The antibody covered a mostly helical face of its target, a barstar family protein from Psychrobacter. Aspartates dotted this surface, with tryptophans, a phenylalanine and an isoleucine providing nonpolar patches among them. An arginine interrupted the negative charge, and a tyrosine reached in from a loop.

The target sequence was: MKQANMNQEAIAQEAMDQQAMNQKSISQAIHYVNQDHINQNGTALVADIPPTAVTIPVGDTLDKTTLLTSLAHACDFPSYFSHNWDSAWDCLTDSEVVHLTLDLTVVKRINTEDFNVFKSIIEDAYRDFGKPQLWVIVPSEDEV

The starting antibody Fv was: VH: QITLKESGPTLVKPTQTLTLTCTVSGFSLTSKLVHWIRQPPGKALEWLGVIKLLGSQFYNAAFMSRLTITKDNSKNQVVLTMNNMDPVDTATYYCARVRPTLRYFDYWGQGTLVTVSS VL: DIQMTQSPSSLSASVGDRVTITCKASQDIDDDLAWYQQKPGKAPKLLIYDASTRYTGVPDRFSGSGYGTDFTFTISSLQPEDIATYFCQQNYDLQVTFGQGTKLEIK

Co-folded model of the target and the binder:
């Protein structure tokens, strides 16, 4: 039995991790933002996300295929990109994009193994090249 | 099956430029990285640099003013050029393979000892 | 630059002995550590990666452990063919660094 597409519980765990990591968000590659900070009051704050951030487009499912395709579009990877993690790291570290967002609030299924690999690619690139940083938008506790 | 082999001069005079070629077999330079690493006699290994899959380079800061790494994917070759050689650069020079995301070297060339002396 | 400090620098042991070598990183490197064996005149061979995972074909007597800054490499029962220099390597950064090695000899 494989648990390839994690459900709302995996998404809820990412939301809970947000509180533990906010203290260090500027110095870290991965930042978590509660959806409430994004959607409050019309002209409300986009307090923690840089205005230059590029959105990684997401659909219902996050897995290796959708993450690689969406990252390639967000960062304008070359047409010869070989849709695998090694090629993604190589293209990402040569990209000019410095800030990315990923909105988990619209995702229904997440492959946690694939998402962990995706995050490690971002962390490796940031550690070596100072870019990019990723803001992950997570559901509020009231909606999980 | 998977091999790497360093070739080039074994004796270089001070101030000369060293050029070493790593010829690979059993894998593609479009999917794996090849790094250059050296080992002075009796000392620790020193990482020199790498050329990434799409051609950009990353060098050890201590050597970056003297290093150029290039590759030819169709010839299966990665070339190290190191300018202004000095006797302290005497070492065994290795090329070694890594997957881009893993950064540990699963295959190494046999190495070539380069002596820098008058 | 992440410095890797290895100890001891040399070690004499008898066949059948348990051998332990340590490696300390100058900063937290998670489990991004590899161990290599190098015999005289030969290129290094990878034994352990991710601090504790044996590379394909490596005998069970070789093991590794650690996380963060302190790492240990163990040969559970020394064999005559294990005479070599052993060293660690951090792969946390793209600019990798190596320990200076531990020369292992038979008494």
């Amino acid at each position: 039995m494989k648990q390839a597409n994690m459900n709302q519980e995996a998404i809820a765990q990412e939301a809970m991790d947000q509180q533990a990591m906010n203290q260090k968000s500027i110095s870290q590659a991965i930042h978590y933002v509660n959806q409430d900070h994004i959607n409050q009051n019309g002209t409300a704050l986009v307090a923690d996300i840089p205005p230059t951030a590029v959105t990684i487009p997401v659909g219902d499912t996050l897995d290796k295929t959708t993450l690689l395709t969406s990252l390639a579009h967000a960062c304008d990877f070359p047409s010869y990109f070989s849709h695998n993690w090694d090629s993604a790291w190589d293209c990402l570290t040569d990209s000019e994009v410095v800030h990315l967002t990923l909105d988990l609030t619209v995702v229904k299924r997440i492959n946690t193994e694939d998402f962990n690999v995706f995050k490690s690619i971002i962390e490796d690139a940031y550690r070596d090249f100072g870019k990019p940083q990723l803001w992950v938008i997570v559901p509020s506790e009231d909606e999980v | 099956q998977i091999t790497l082999k360093e070739s080039g001069p074994t004796l270089v005079k001070p101030t000369q430029t060293l050029t070493l070629t790593c010829t690979v077999s059993g894998f593609s330079l479009t999917s794996k990285l090849v790094h250059w690493i050296r080992q002075p006699p009796g000392k620790a290994l020193e990482w020199l640099g790498v050329i990434k899959l799409l051609g950009s380079q990353f060098y050890n800061a201590a050597f970056m003013s003297r290093l150029t790494i290039t590759k030819d994917n169709s010839k299966n070759q990665v070339v190290l050029t190191m300018n202004n050689m000095d006797p302290v650069d005497t070492a065994t020079y290795y090329c070694a393979r890594v997957r881009p995301t893993l950064r540990y070297f699963d295959y190494w060339g046999q190495g070539t000892l380069v002596t820098v002396s008058s | 630059d992440i410095q890797m400090t290895q100890s001891p620098s040399s070690l004499s042991a008898s066949v059948g002995d348990r051998v332990t070598i340590t490696c300390k990183a100058s900063q937290d490197i998670d489990d991004d550590l590899a161990w290599y064996q190098q015999k005289p005149g030969k290129a290094p061979k990878l034994l352990i990666y991710d601090a504790s995972t044996r590379y394909t074909g490596v005998p069970d007597r070789f093991s590794g452990s650690g996380y963060g800054t302190d790492f240990t490499f163990t040969i559970s029962s020394l064999q005559p063919e294990d005479i070599a220099t052993y060293f660690c390597q951090q792969n946390y950064d793209l600019q990798v660094t190596f320990g200076q090695g531990t020369k292992l000899e038979i008494k």

All structures and all changes in binding described here came from computation, and none was checked by experiment. Binder residues carry H: or L: for the heavy or light chain and are numbered sequentially along each chain, without an antibody numbering scheme. Target residues have no prefix.

In the starting model, CDR-H2 lay along the stretch from Trp89 to Asp94, CDR-H3 reached from Asp86 across to Ile121 and Asp128, and CDR-L3 met Arg127 through Phe129. Each variant was built on the running best and compared with it, beginning with this design.

The first variant put leucine in place of H:Lys52 in CDR-H2. The lysine had rested against Trp89 and Asp90, hydrogen-bonded to Thr93 and formed a salt bridge with Asp94. Predicted binding was greatly reduced. The complex could not be modelled reliably, so the leucine's contacts were unknown. Leucine can mimic the hydrocarbon stem of lysine but has no charged tip, and the likely cost was leaving Thr93 and Asp94 without that partner.

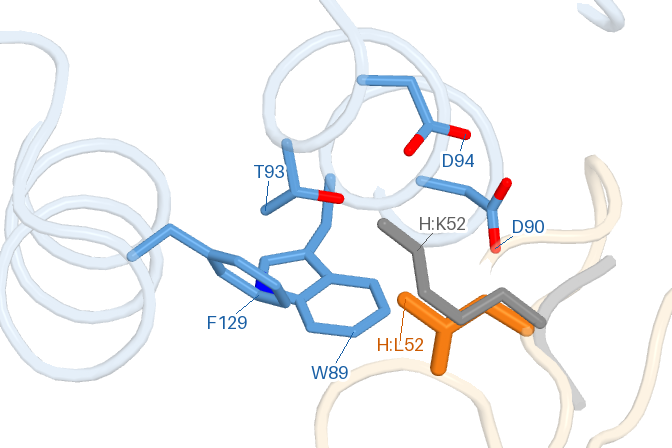
Leucine (orange) in place of H:Lys52 (gray) is overlaid on the earlier pose, with target residues Trp89, Asp90, Thr93, Asp94 and Phe129 in blue. Dashes in these pictures mark polar contacts in a single prediction; the text counts only contacts that most of the models share.

Next came aspartate in place of L:Tyr92, a CDR-L3 residue that lay against Arg127 and hydrogen-bonded to it through the backbone. The modelled interaction got much weaker, and no dependable arrangement of the complex emerged. An acid beside an arginine looks attractive on paper, but the short carboxylate probably could not replace the broad surface that a ring offers an arginine, and it brought negative charge to an already acidic site.

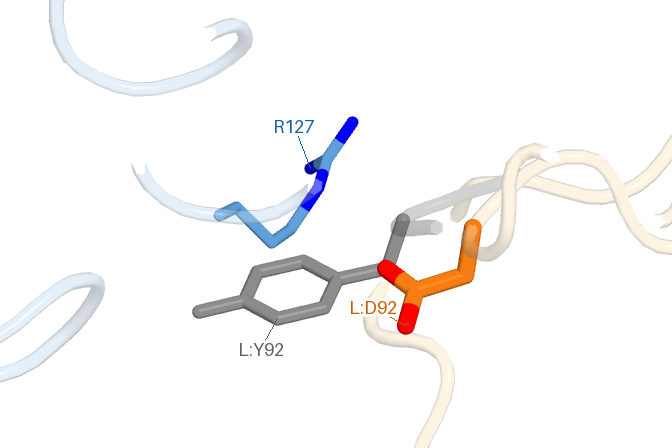
Aspartate in place of L:Tyr92 is shown with target Arg127.

Two CDR-H2 substitutions were then combined: histidine in place of H:Lys52 and tyrosine in place of H:Leu54. The lysine held Thr93 and Asp94, while the leucine touched Tyr80 and made a backbone hydrogen bond to Asp90. Predicted binding fell sharply, and there was no trustworthy structure to inspect. Histidine is shorter than lysine and mostly neutral, so it may have failed to pair with Asp94, although the bulkier tyrosine could also have been responsible.

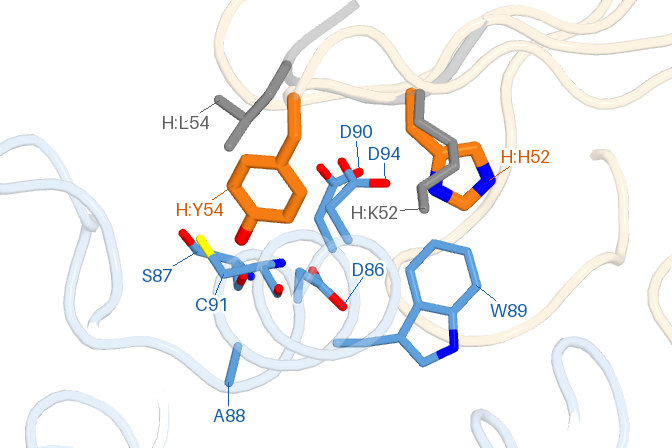
Histidine in place of H:Lys52 and tyrosine in place of H:Leu54 are overlaid on the earlier pose, near target Asp86 through Cys91 and Asp94.

In CDR-L3, another variant carried arginine in place of L:Asp93. The aspartate had formed a salt bridge with Arg127 but also sat close to the like charge of Asp128. Predicted binding was improved, and this became the running best. The new arginine lay along Arg127 and hydrogen-bonded to its backbone. Relief of the repulsion with Asp128, together with that backbone contact, plausibly outweighed the lost salt bridge.

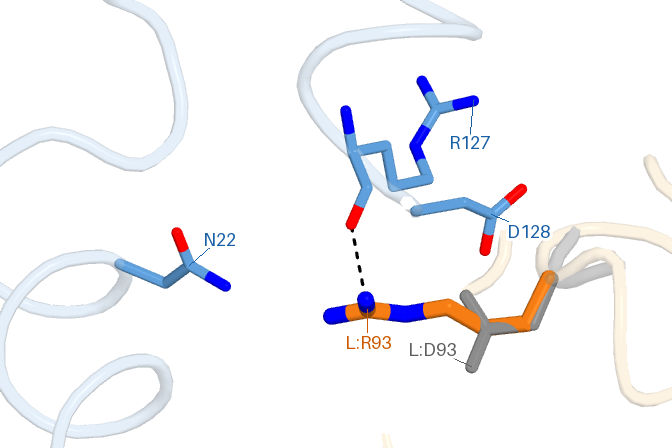
Arginine in place of L:Asp93 is shown with target Asn22, Arg127 and Asp128, the old binder being overlaid on the new pose.

With L:Arg93 now present, leucine was tried again in place of H:Lys52, the partner of Trp89, Asp90, Thr93 and Asp94. Once more the modelled interaction got far weaker, and the binder's placement was uncertain. The light-chain gain apparently could not make up for the lysine's polar contacts.

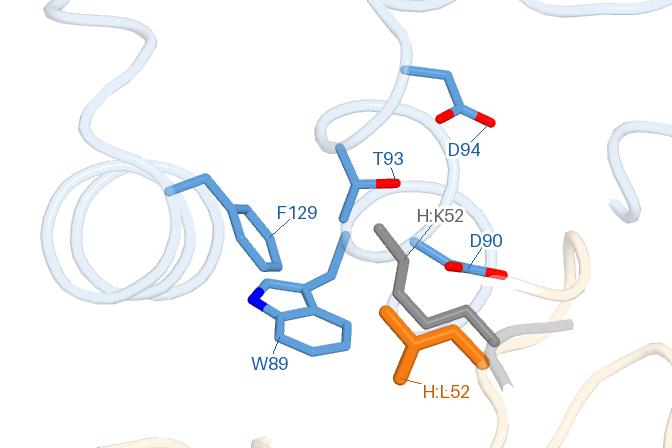
Leucine in place of H:Lys52 appears among target Trp89, Asp90, Thr93, Asp94 and Phe129.

The following variant had asparagine in place of H:Arg103 in CDR-H3 and lysine in place of L:Arg93. The heavy-chain arginine had been salt-bridged to Asp128, and the light-chain one had engaged Arg127 and its backbone. The pair greatly reduced predicted binding and gave no reliable view of the new contacts. Losing the positive charge facing Asp128 was a reasonable suspect, but this variant could not separate the two substitutions.

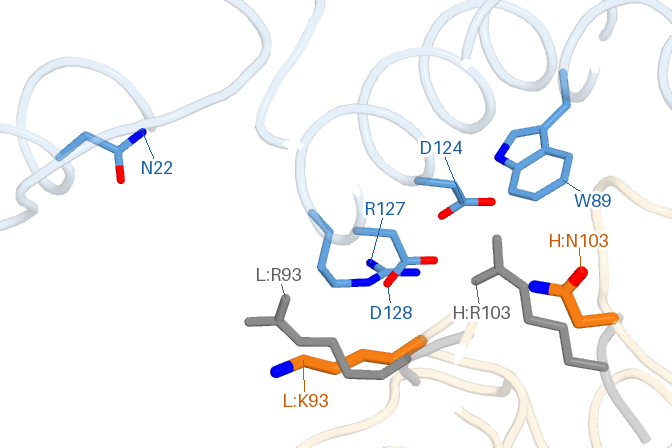
Asparagine in place of H:Arg103 and lysine in place of L:Arg93 are shown with target Asn22, Trp89, Asp124, Arg127 and Asp128.

Aspartate in place of H:Ser56 was then paired with isoleucine in place of L:Tyr92. The serine, in CDR-H2, had hydrogen-bonded to Asp94, and the tyrosine had both leaned on Arg127 and hydrogen-bonded to it. A much weaker modelled interaction resulted, without a well-defined complex. The new aspartate may have repelled Asp94, and branched isoleucine may have been a poor substitute for a flat ring, but their shares of the loss were unknown.

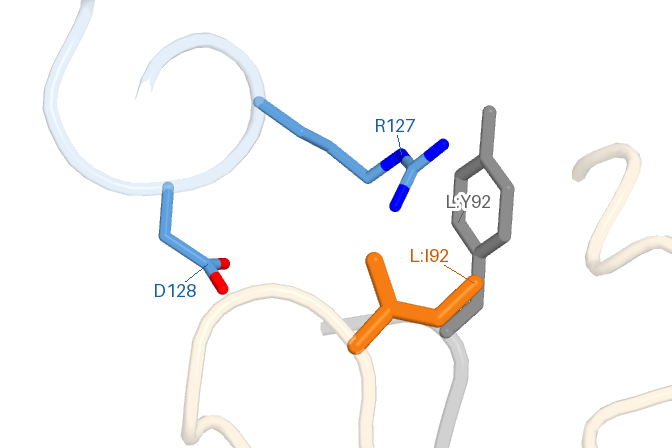
Isoleucine in place of L:Tyr92 is overlaid on the earlier pose beside target Arg127 and Asp128.

Another pairing put glutamine in place of H:Arg99 in CDR-H3 and alanine in place of L:Val96 in CDR-L3. Neither old residue touched the target consistently in the running best, although the arginine had paired with Asp86 in the starting model. The modelled interaction got stronger, and both substitutions were carried forward. The glutamine only grazed Asp86 and the alanine made no lasting contact, so the contacts did not explain the gain or show which substitution produced it.

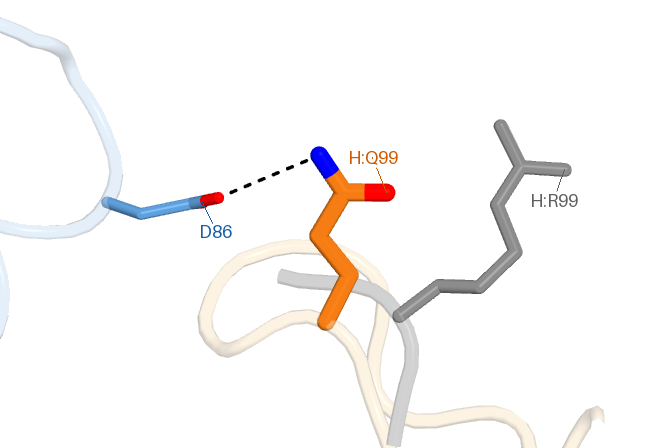
Glutamine in place of H:Arg99 is shown with target Asp86.

One position earlier in CDR-H3, methionine went in place of H:Val98, which had no regular contact with the target. Predicted binding was improved, and the methionine joined the running best. It made no persistent contact either, but the contacts around it changed. H:Gln99 settled against Asp86, H:Thr101 traded Trp89 for Trp85, and H:Arg103 added a salt bridge with Asp124. The longer side chain probably acted indirectly, by adjusting how the loop sat on the target.

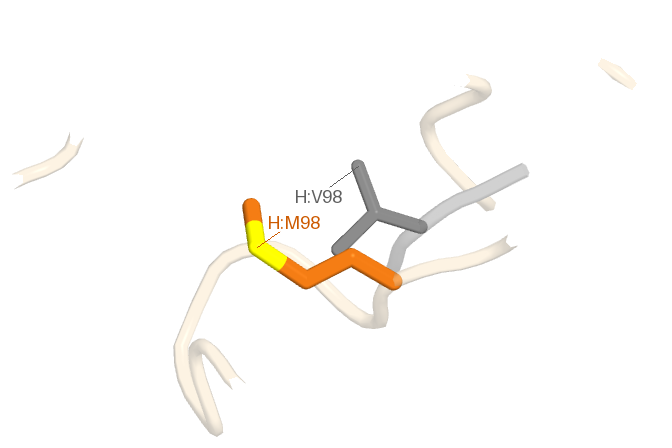
Methionine in place of H:Val98 is shown with no target residue near enough to be drawn.

Asparagine in place of H:Arg103 was then tested alone, with the arginine now bridging Asp124 and Asp128. Predicted binding dropped steeply. The asparagine found no stable partner, H:Gln99 let go of Asp86, and H:Pro100 lost Trp89, which H:Thr101 touched again. A short, neutral amide presumably lacked both the reach and the charge for the two aspartates, and the effect seemed to spread along the loop.

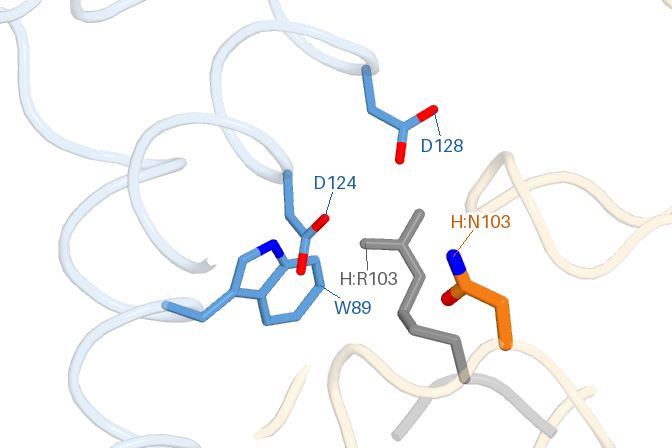
Asparagine in place of H:Arg103 appears with target Trp89, Asp124 and Asp128.

In the same loop, tyrosine was put in place of H:Pro100, which nestled against Asp86 and Trp89. The modelled interaction got weaker. The tyrosine kept both contacts, reached Ile121 and hydrogen-bonded to Asp124, but its neighbors paid for this: H:Gln99 lost its hold on Asp86, and H:Thr101 lost a hydrogen bond to the same residue. Proline's small, rigid ring may have kept those neighbors aimed at Asp86, which seemed to be worth more than the added contacts.

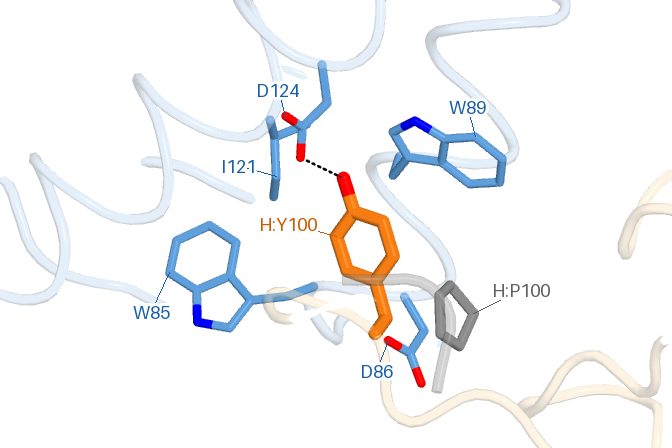
Tyrosine in place of H:Pro100 is shown among target Trp85, Asp86, Trp89, Ile121 and Asp124.

Back in CDR-L3, alanine went in place of L:Tyr92, which lay against Arg127 and hydrogen-bonded to it through both backbone and side chain. Predicted binding was reduced. The alanine hardly reached Arg127, and L:Arg93 lost its bond to that residue's backbone while sitting near its positive charge. L:Leu94 no longer pressed against Asp128, and H:Arg103 lost its bridge to Asp124. The tyrosine therefore seemed to organize this corner of the interface, a reading consistent with the aspartate and isoleucine variants, which also lacked the ring.

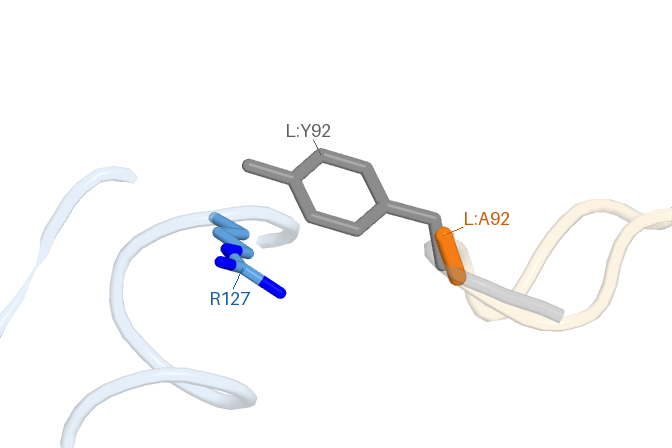
Alanine in place of L:Tyr92 appears beside target Arg127.

A further variant had phenylalanine in place of H:Arg103, the salt-bridge partner of Asp124 and Asp128. This made the modelled interaction far weaker. The ring did rest against Trp89 and Asp124, but the salt bridges were gone, H:Gln99 left Asp86, and H:Thr101 shifted from Trp85 to Trp89. Since neither a polar amide nor a large ring stood in for arginine, positive charge on a long side chain was probably what mattered.

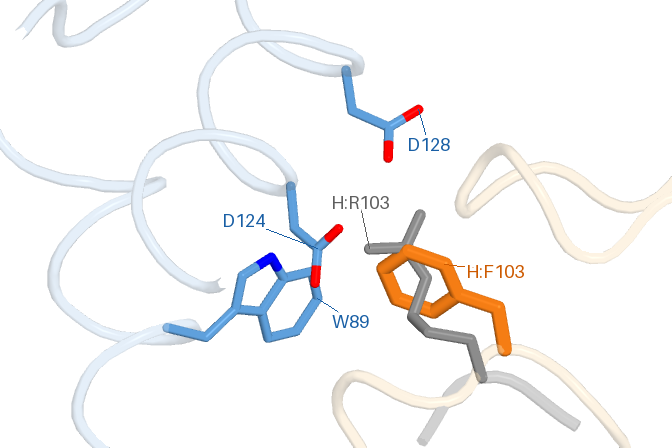
Phenylalanine in place of H:Arg103 is shown with target Trp89, Asp124 and Asp128.

Leucine in place of H:Lys52 returned alongside phenylalanine in place of L:Tyr55 in CDR-L2. The lysine still engaged Trp89, Thr93 and Asp94, whereas the tyrosine had no consistent contact with the target. Predicted binding was much reduced, and the model was too uncertain to read contacts from. The leucine had caused large losses by itself on earlier backgrounds and was the likelier cause, which left the phenylalanine's effect unknown.

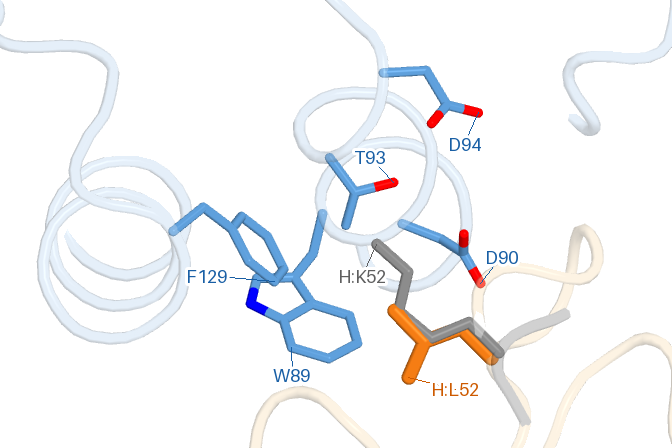
Leucine in place of H:Lys52 is drawn with target Trp89, Asp90, Thr93, Asp94 and Phe129.

Lysine was also tried in place of L:Leu94, a CDR-L3 residue tucked against Trp89, Asp128 and Phe129, with a backbone hydrogen bond to Asp128. The modelled interaction got much weaker, and no convincing placement of the binder was found. Despite the nearby aspartate, this spot was largely aromatic, and burying a charge there probably cost more than any attraction could repay.

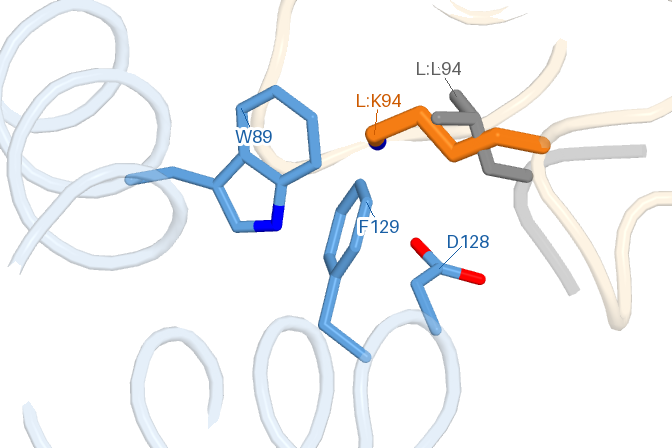
Lysine in place of L:Leu94 is shown with target Trp89, Asp128 and Phe129.

The best design overall thus carried arginine in place of L:Asp93, glutamine in place of H:Arg99, alanine in place of L:Val96 and methionine in place of H:Val98. Its predicted binding was greatly improved over the start, and its interface was modelled with confidence.

Its sequence was: VH: QITLKESGPTLVKPTQTLTLTCTVSGFSLTSKLVHWIRQPPGKALEWLGVIKLLGSQFYNAAFMSRLTITKDNSKNQVVLTMNNMDPVDTATYYCARMQPTLRYFDYWGQGTLVTVSS VL: DIQMTQSPSSLSASVGDRVTITCKASQDIDDDLAWYQQKPGKAPKLLIYDASTRYTGVPDRFSGSGYGTDFTFTISSLQPEDIATYFCQQNYRLQATFGQGTKLEIK

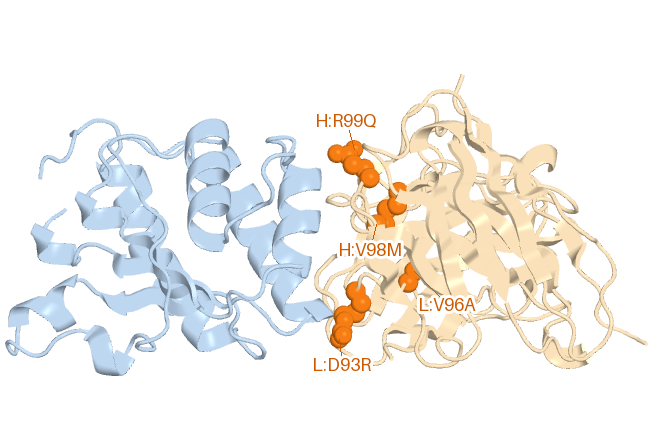
The whole final complex is shown with the target in pale blue, the binder in pale orange and the side chains that differ from the start as orange spheres.

Against this target, the predictions favored long, positive side chains aimed at particular aspartates: H:Lys52 at Asp94 and neighboring Thr93, and H:Arg103 at Asp124 and Asp128. Around Arg127 they favored the ring of L:Tyr92, with L:Arg93 preferred to an acid, while Trp89 and Phe129 suited the nonpolar L:Leu94. Asp86 was best served by compact H:Pro100 between the hydrogen-bonding H:Gln99 and H:Thr101, with H:Met98 apparently supporting the loop. H:Leu53, H:Leu54, H:Ser56 and H:Phe58 added contacts with Asp90, Tyr80, Asp94 and Phe129, though none was varied alone. The predictions argued against neutralizing either positive anchor, removing the ring beside Arg127, placing acids near Asp128, putting a charge into the aromatic patch, or adding bulk to CDR-H3 at the expense of its hydrogen bonds to Asp86.